# Replacements in a nanobody against a RelE/ParE family toxin

The target was a type II toxin-antitoxin system RelE/ParE family toxin from Bacteroidota, or possibly one domain of it.

Target sequence: MSYTLNVQPEAEEDAALIFDELEEMTPGLGQRFLDALDDLYGYIEQFPFGFQKRYKDYRHGYLRRFPYRVVYLVEGDAIYVYQVRHTRRIEDPEFGP

Starting nanobody: QLQLVESGGGLVQPGGSLRLSCEASGFTVRDNFMGWYRQAPGKQRELVAFIFTKYIIRYADSVKGRFTISRDNAKNTVYLQMNSLRPEDTAIYYCAKRPPGVPLDDPDAYDYWGKGTPVTVSS

The site was mostly helical, with acidic target residues such as Glu12, Asp20 and Asp38 alongside the hydrophobic Ala16, Phe19 and Leu34. All structures and binding outcomes here were computed, not measured. Numbering is sequential along each chain, and residues belong to the binder unless assigned to the target.

## Lys54→Arg and Pro100→Arg

For the binder in complex with the target, Lys54→Arg with Pro100→Arg was predicted to enhance affinity. In CDR3, Arg100 packed against target Asp20, which proline had only grazed, plausibly suiting the acidic surroundings. Position 54 in CDR2 still just brushed target Asp38. Both replacements were carried forward.

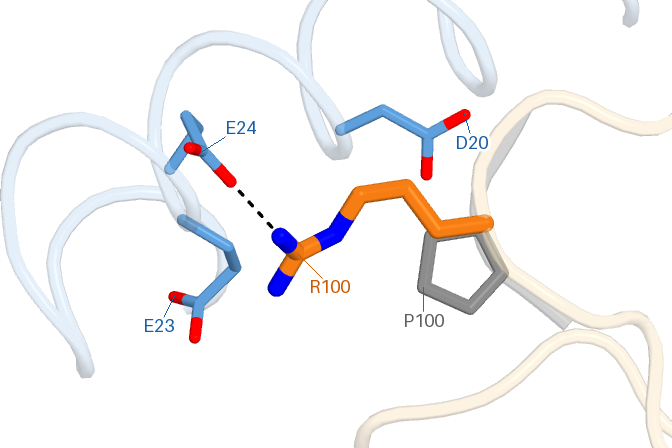
Pro100→Arg, with the old side chain gray, the new one orange, and target Asp20, Glu23 and Glu24 blue. In every panel, a dashed line is a polar contact in that particular model; some don't hold up in repeat predictions, and the text doesn't count them.

## Phe33→Tyr and Arg100→Lys

Once Phe33→Tyr and Arg100→Lys were made, the predicted interaction was undermined. Tyr33 in CDR1 added hydrogen bonds to the target backbone at Glu12 and Ala16, and Lys100 formed a salt bridge with target Glu24, but Leu104 left target Ala16. The new bonds may not have repaid the cost of burying a hydroxyl. Neither replacement was kept.

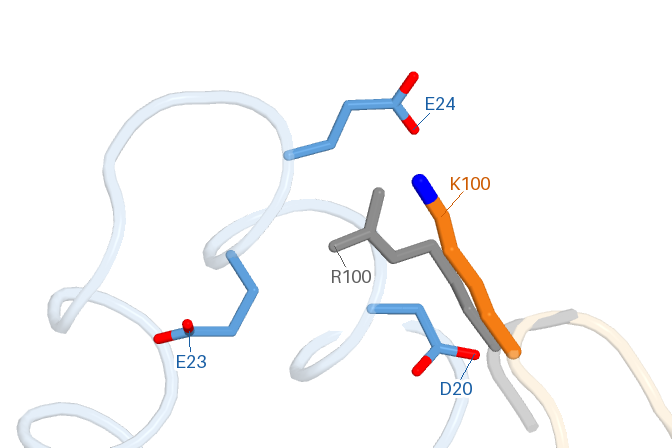
Arg100→Lys beside target Asp20, Glu23 and Glu24.

## Tyr55→Phe and Arg100→Gly

Due to Tyr55→Phe and Arg100→Gly, the modelled interaction was weakened. Phe55 retained the ring's packing and reached target Leu5, but lacked the hydroxyl that had bonded to target Glu45. Gly100 hardly met target Asp20. Either loss could have mattered, and the candidate was dropped.

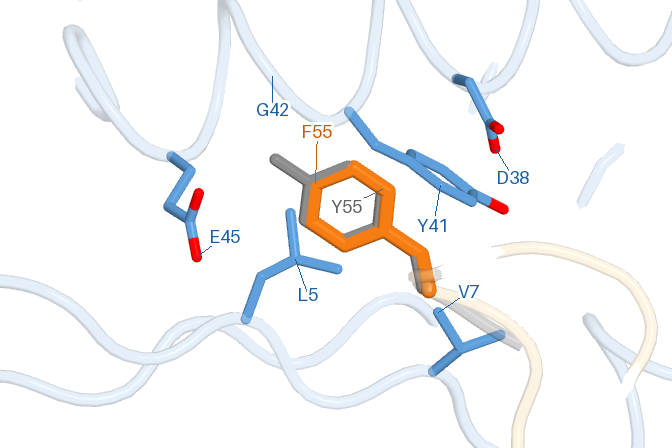
Tyr55→Phe among target Leu5, Tyr41 and Glu45.

## Arg98→Tyr and Arg100→Lys

In the Arg98→Tyr, Arg100→Lys variant, predicted binding was far weaker than in the best design so far. Both positions lost target Asp20, the pose shifted, and the salt bridge from Arg30 to target Asp35 broke. Arg98's charge may have helped hold the orientation. Both arginines stayed.

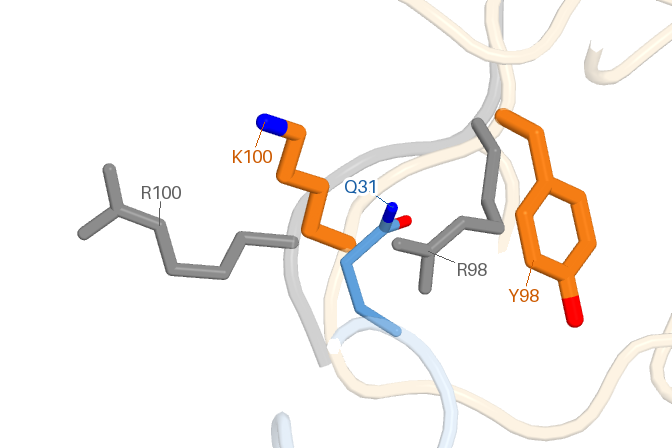
Arg98→Tyr and Arg100→Lys with target Gln31, the old binder overlaid on the new pose.

## Tyr55→Ser and Ile57→Lys

For the complex, Tyr55→Ser with Ile57→Lys was predicted to reduce affinity greatly. No reliable pose emerged, so new contacts could not be read. Tyr55 had rested against target Asp38, Tyr41, Gly42 and Glu45, a surface probably too broad for serine. The pair was discarded.

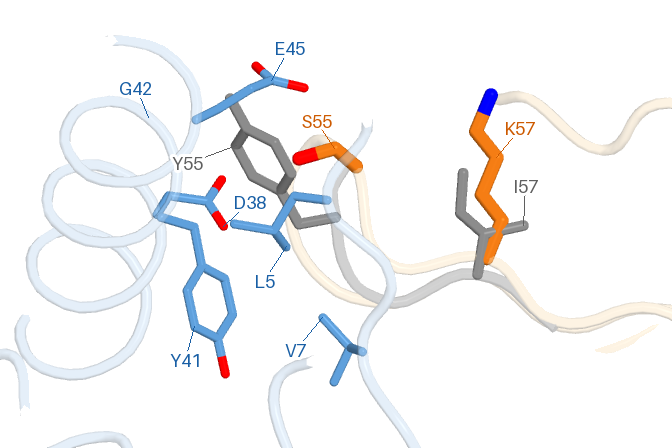
Tyr55→Ser and Ile57→Lys overlaid on the earlier pose, with target Asp38, Tyr41 and Glu45.

## Arg30→Lys and Tyr55→Val

Once Arg30→Lys and Tyr55→Val were introduced, the computed interaction weakened. Lys30 kept the salt bridge to target Asp35 but lost packing against target Gln31. Val55 reached only target Tyr41, suggesting that a small hydrophobic group could not replace the ring and hydroxyl. Neither was retained.

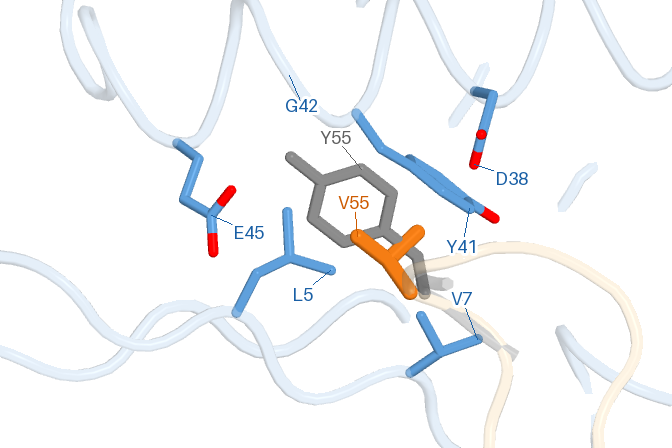
Tyr55→Val near target Asp38, Tyr41 and Glu45.

## Asp31→Thr and Phe52→Ile

Due to Asp31→Thr and Phe52→Ile, the predicted interaction was reinforced. Ile52 kept target Leu34 and gave up target Phe19, while Phe33 gained both and Arg54 settled against target Asp38. The smaller isoleucine may have made room for Phe33. Thr31 made only glancing contact but removed a negative charge near an acidic surface. Both joined the best design so far.

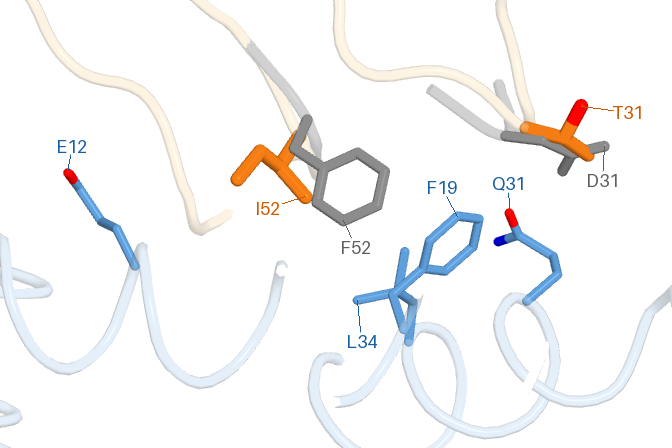
Phe52→Ile and Asp31→Thr with target Phe19, Gln31 and Leu34.

## Phe33→Met and Phe50→Lys

In the Phe33→Met, Phe50→Lys variant, modelled binding was far weaker than in the best design so far. Lys50 gained a salt bridge with target Glu12, but Met33 missed target Leu34. Poorer packing or a partly buried lysine may have outweighed that gain. Both phenylalanines stayed.

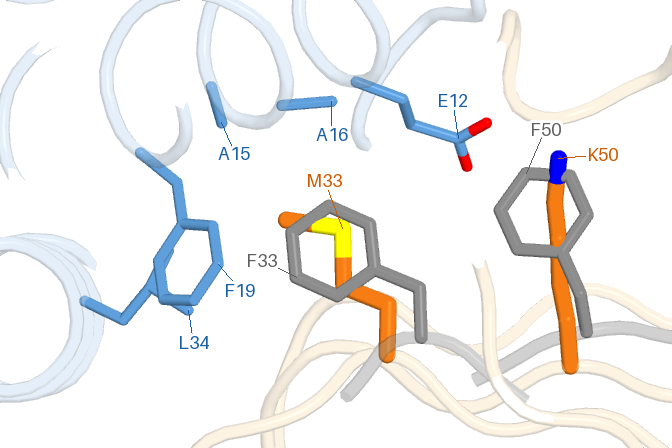
Phe33→Met and Phe50→Lys with target Glu12, Phe19 and Leu34.

## Arg30→Lys and Val102→Ile

For the bound nanobody, Arg30→Lys with Val102→Ile was predicted to be roughly affinity-neutral. Lys30 lost the salt bridge to target Asp35, suggesting it was dispensable, and neither side chain at 102 touched the target consistently. The candidate was not adopted.

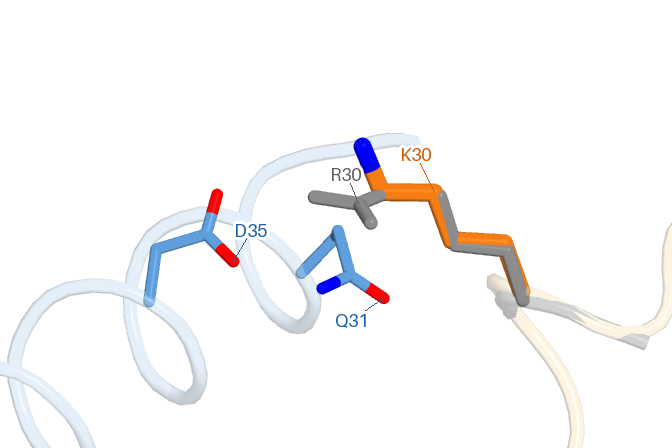
Arg30→Lys beside target Gln31 and Asp35.

## Pro99→Asp and Val102→Ile

Once Pro99→Asp and Val102→Ile were made, the predicted interaction was strengthened. Ile102 now lay against target Glu13 and Leu17, and Arg100 traded packing against target Glu23 for a salt bridge with target Glu24. Asp99 only skimmed target Asp20. Since Ile102 had made no steady contact with Pro99 present, replacing the proline may have let CDR3 settle differently. Both were carried forward.

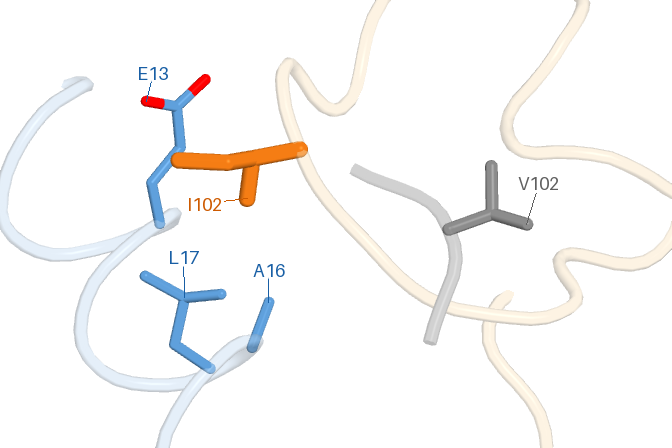
Val102→Ile with target Glu13, Ala16 and Leu17, the old binder overlaid on the new pose.

## Phe33→Tyr and Ile52→Leu

Due to Phe33→Tyr and Ile52→Leu, the computed interaction was severely undermined. Leu52 still met target Leu34, but Tyr33 and Thr53 lost it. Tyrosine at 33 again accompanied a setback, consistent with a hydroxyl being unwelcome on this hydrophobic patch, though it was never tested alone. Neither was kept.

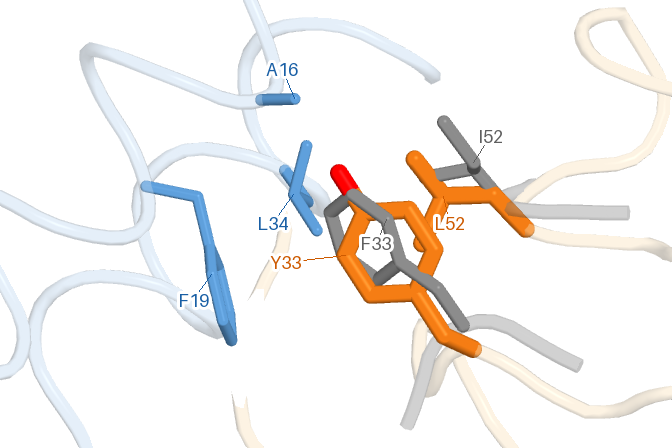
Phe33→Tyr and Ile52→Leu with target Ala16, Phe19 and Leu34.

## Tyr55→Ile and Arg100→Thr

In the Tyr55→Ile, Arg100→Thr variant, expected binding was much weaker than in the best design so far. Ile55 touched target Leu5 and Tyr41 but could not hydrogen-bond to target Glu45. Thr100 lost the salt bridge to target Glu24, and Arg98 lost its own to target Asp20. The candidate was dropped.

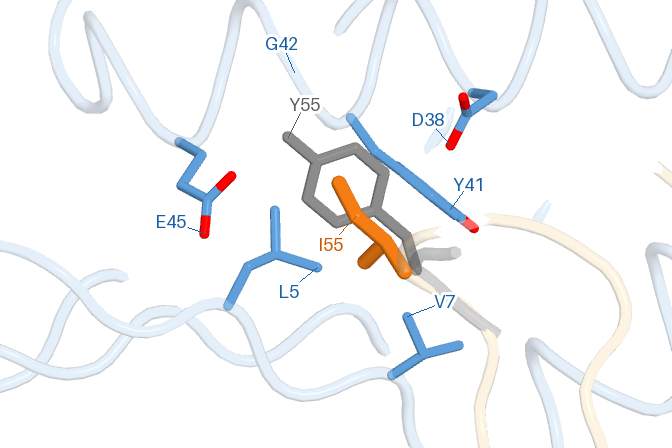
Tyr55→Ile among target Leu5, Tyr41 and Glu45.

## Arg98→Phe and Leu104→His

For the complex, Arg98→Phe with Leu104→His was predicted to reduce affinity sharply. The pose was too uncertain to interpret. Phenylalanine could not reproduce Arg98's charge pairing with target Asp20, and histidine may have fitted poorly where Leu104 had covered target Glu12, Glu13 and Ala16. Both were discarded.

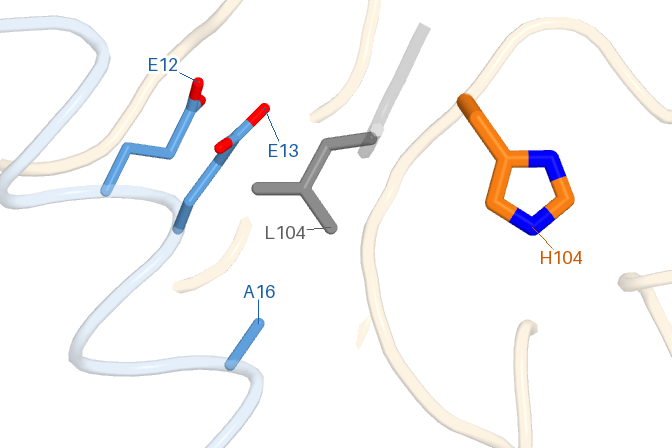
Leu104→His with target Glu12, Glu13 and Ala16.

## Arg98→Ser and Arg100→His

Once Arg98→Ser and Arg100→His were made, the modelled interaction was greatly weakened. The salt bridges to target Asp20 and Glu24 disappeared, and new hydrogen bonds from Thr31 to target Gln31 and Asp35 apparently could not compensate. The arginines were retained.

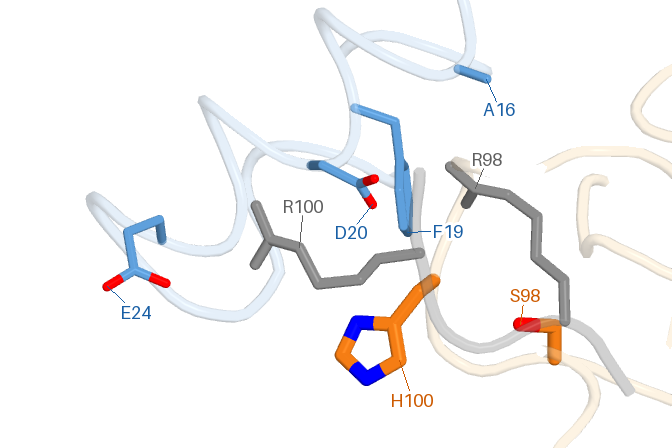
Arg98→Ser and Arg100→His near target Asp20 and Glu24.

## Arg30→Lys and Arg100→Lys

With Arg30→Lys and Arg100→Lys, the predicted interaction was essentially undisturbed. The salt bridges to target Asp35 and Glu24 were lost, so positive charge at these positions may have mattered more than exact pairing. The best design so far was unchanged.

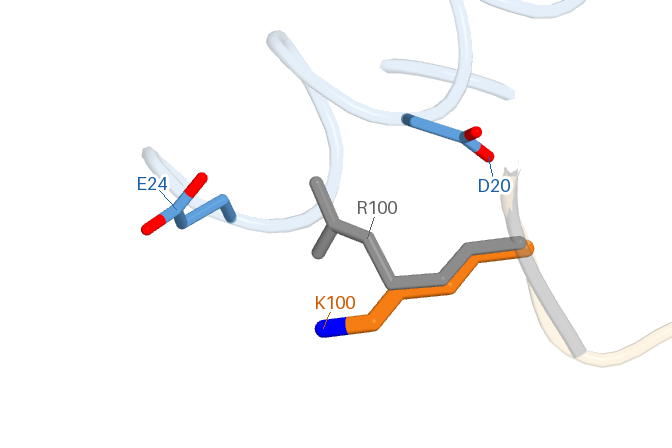
Arg100→Lys beside target Asp20 and Glu24.

## Thr31→Glu and Ile102→Gln

In the Thr31→Glu, Ile102→Gln variant, computed binding was weaker than in the best design so far. Glu31 kept contact with target Gln31, but Gln102 left target Glu13 and Leu17, and Asp105 approached the like-charged target Glu13. Lost packing and repulsion were both plausible causes. Neither replacement was kept.

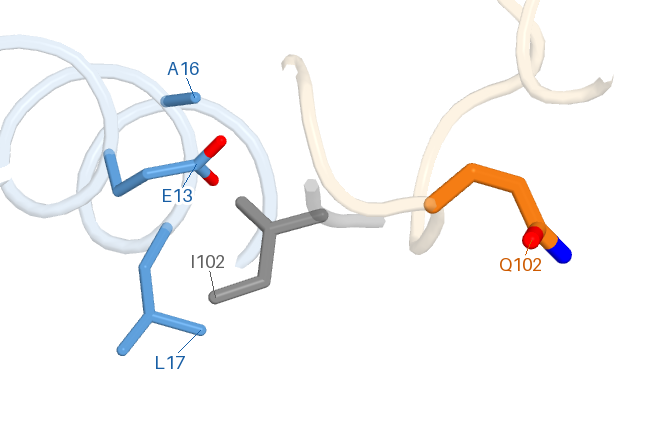
Ile102→Gln with target Glu13, Ala16 and Leu17.

## Thr31→His and Gly101→Tyr

For the bound nanobody, Thr31→His with Gly101→Tyr was predicted to lower affinity greatly. His31 still met target Gln31. Tyr101 spread over target Ala15, Ala16 and Phe19, but Phe33 lost target Ala16, and Phe50 and Arg58 lost packing against target Glu12. The added ring may have displaced these neighbors. The candidate was dropped.

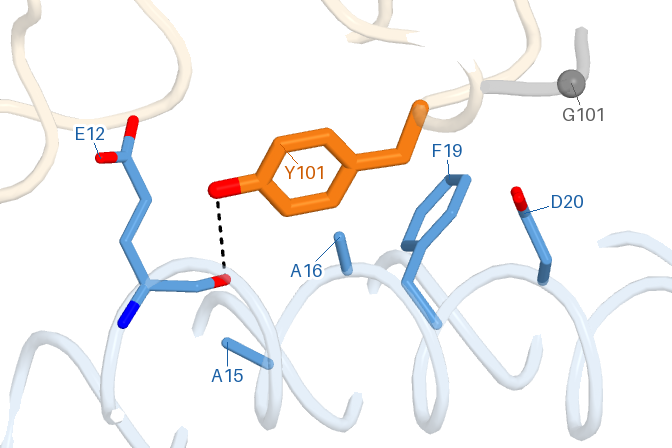
Gly101→Tyr with target Glu12, Ala16 and Phe19, the old binder overlaid on the new pose.

## Arg30→Lys and Arg100→Pro

Once Arg30→Lys and Arg100→Pro were made, the predicted interaction was severely undermined. The salt bridges to target Asp35 and Glu24 vanished, and Ile102 lifted off target Glu13 and Leu17. The roughly neutral Lys30, Lys100 candidate differed only at 100, implicating proline, perhaps through lost charge or a constrained loop. Neither replacement was adopted.

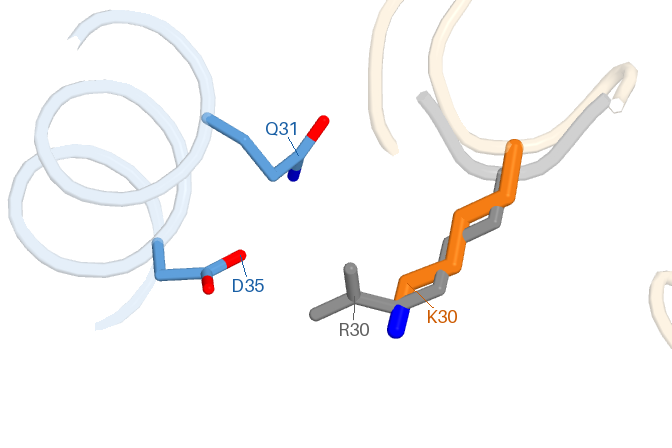
Arg30→Lys with target Gln31 and Asp35.

## The resulting design

The best design overall carried Asp31→Thr, Phe52→Ile, Lys54→Arg, Pro99→Asp, Pro100→Arg and Val102→Ile. It was predicted to bind far better than the starting nanobody, with a confidently modelled interface.

Final sequence: QLQLVESGGGLVQPGGSLRLSCEASGFTVRTNFMGWYRQAPGKQRELVAFIITRYIIRYADSVKGRFTISRDNAKNTVYLQMNSLRPEDTAIYYCAKRDRGIPLDDPDAYDYWGKGTPVTVSS

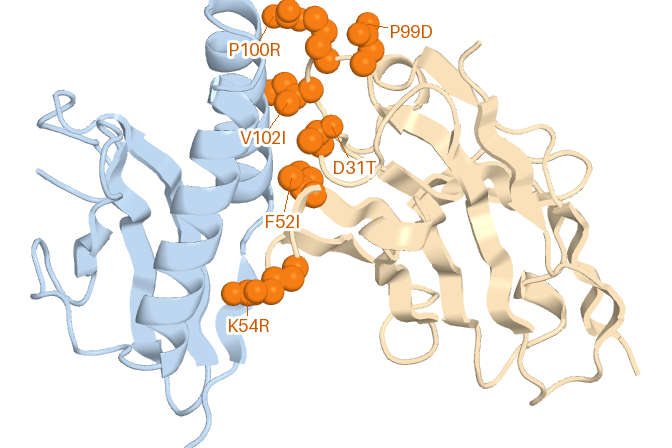
The final complex, with the target pale blue, the binder pale orange, and side chains that differ from the start as orange spheres.

## What this target wants

The predictions favored positive charge facing the target's acids: Arg98 at target Asp20, Arg58 at target Glu12, Arg54 at target Asp38, and arginine or lysine at 30 and 100.

They also favored closely fitted hydrophobic side chains. Phe33 covered target Ala16, Phe19 and Leu34, with Ile52 alongside, while Ile102 and Leu104 lay along the target helix from Glu12 to Leu17. Tyr55 supplied both a ring against target Tyr41 and a hydroxyl for target Glu45.

Disfavored candidates removed the charge at 98 or 100, replaced Phe33 or Tyr55, put bulk at Gly101, or made 102 or 104 polar. Because replacements came in pairs, most of these individual preferences remained inferences.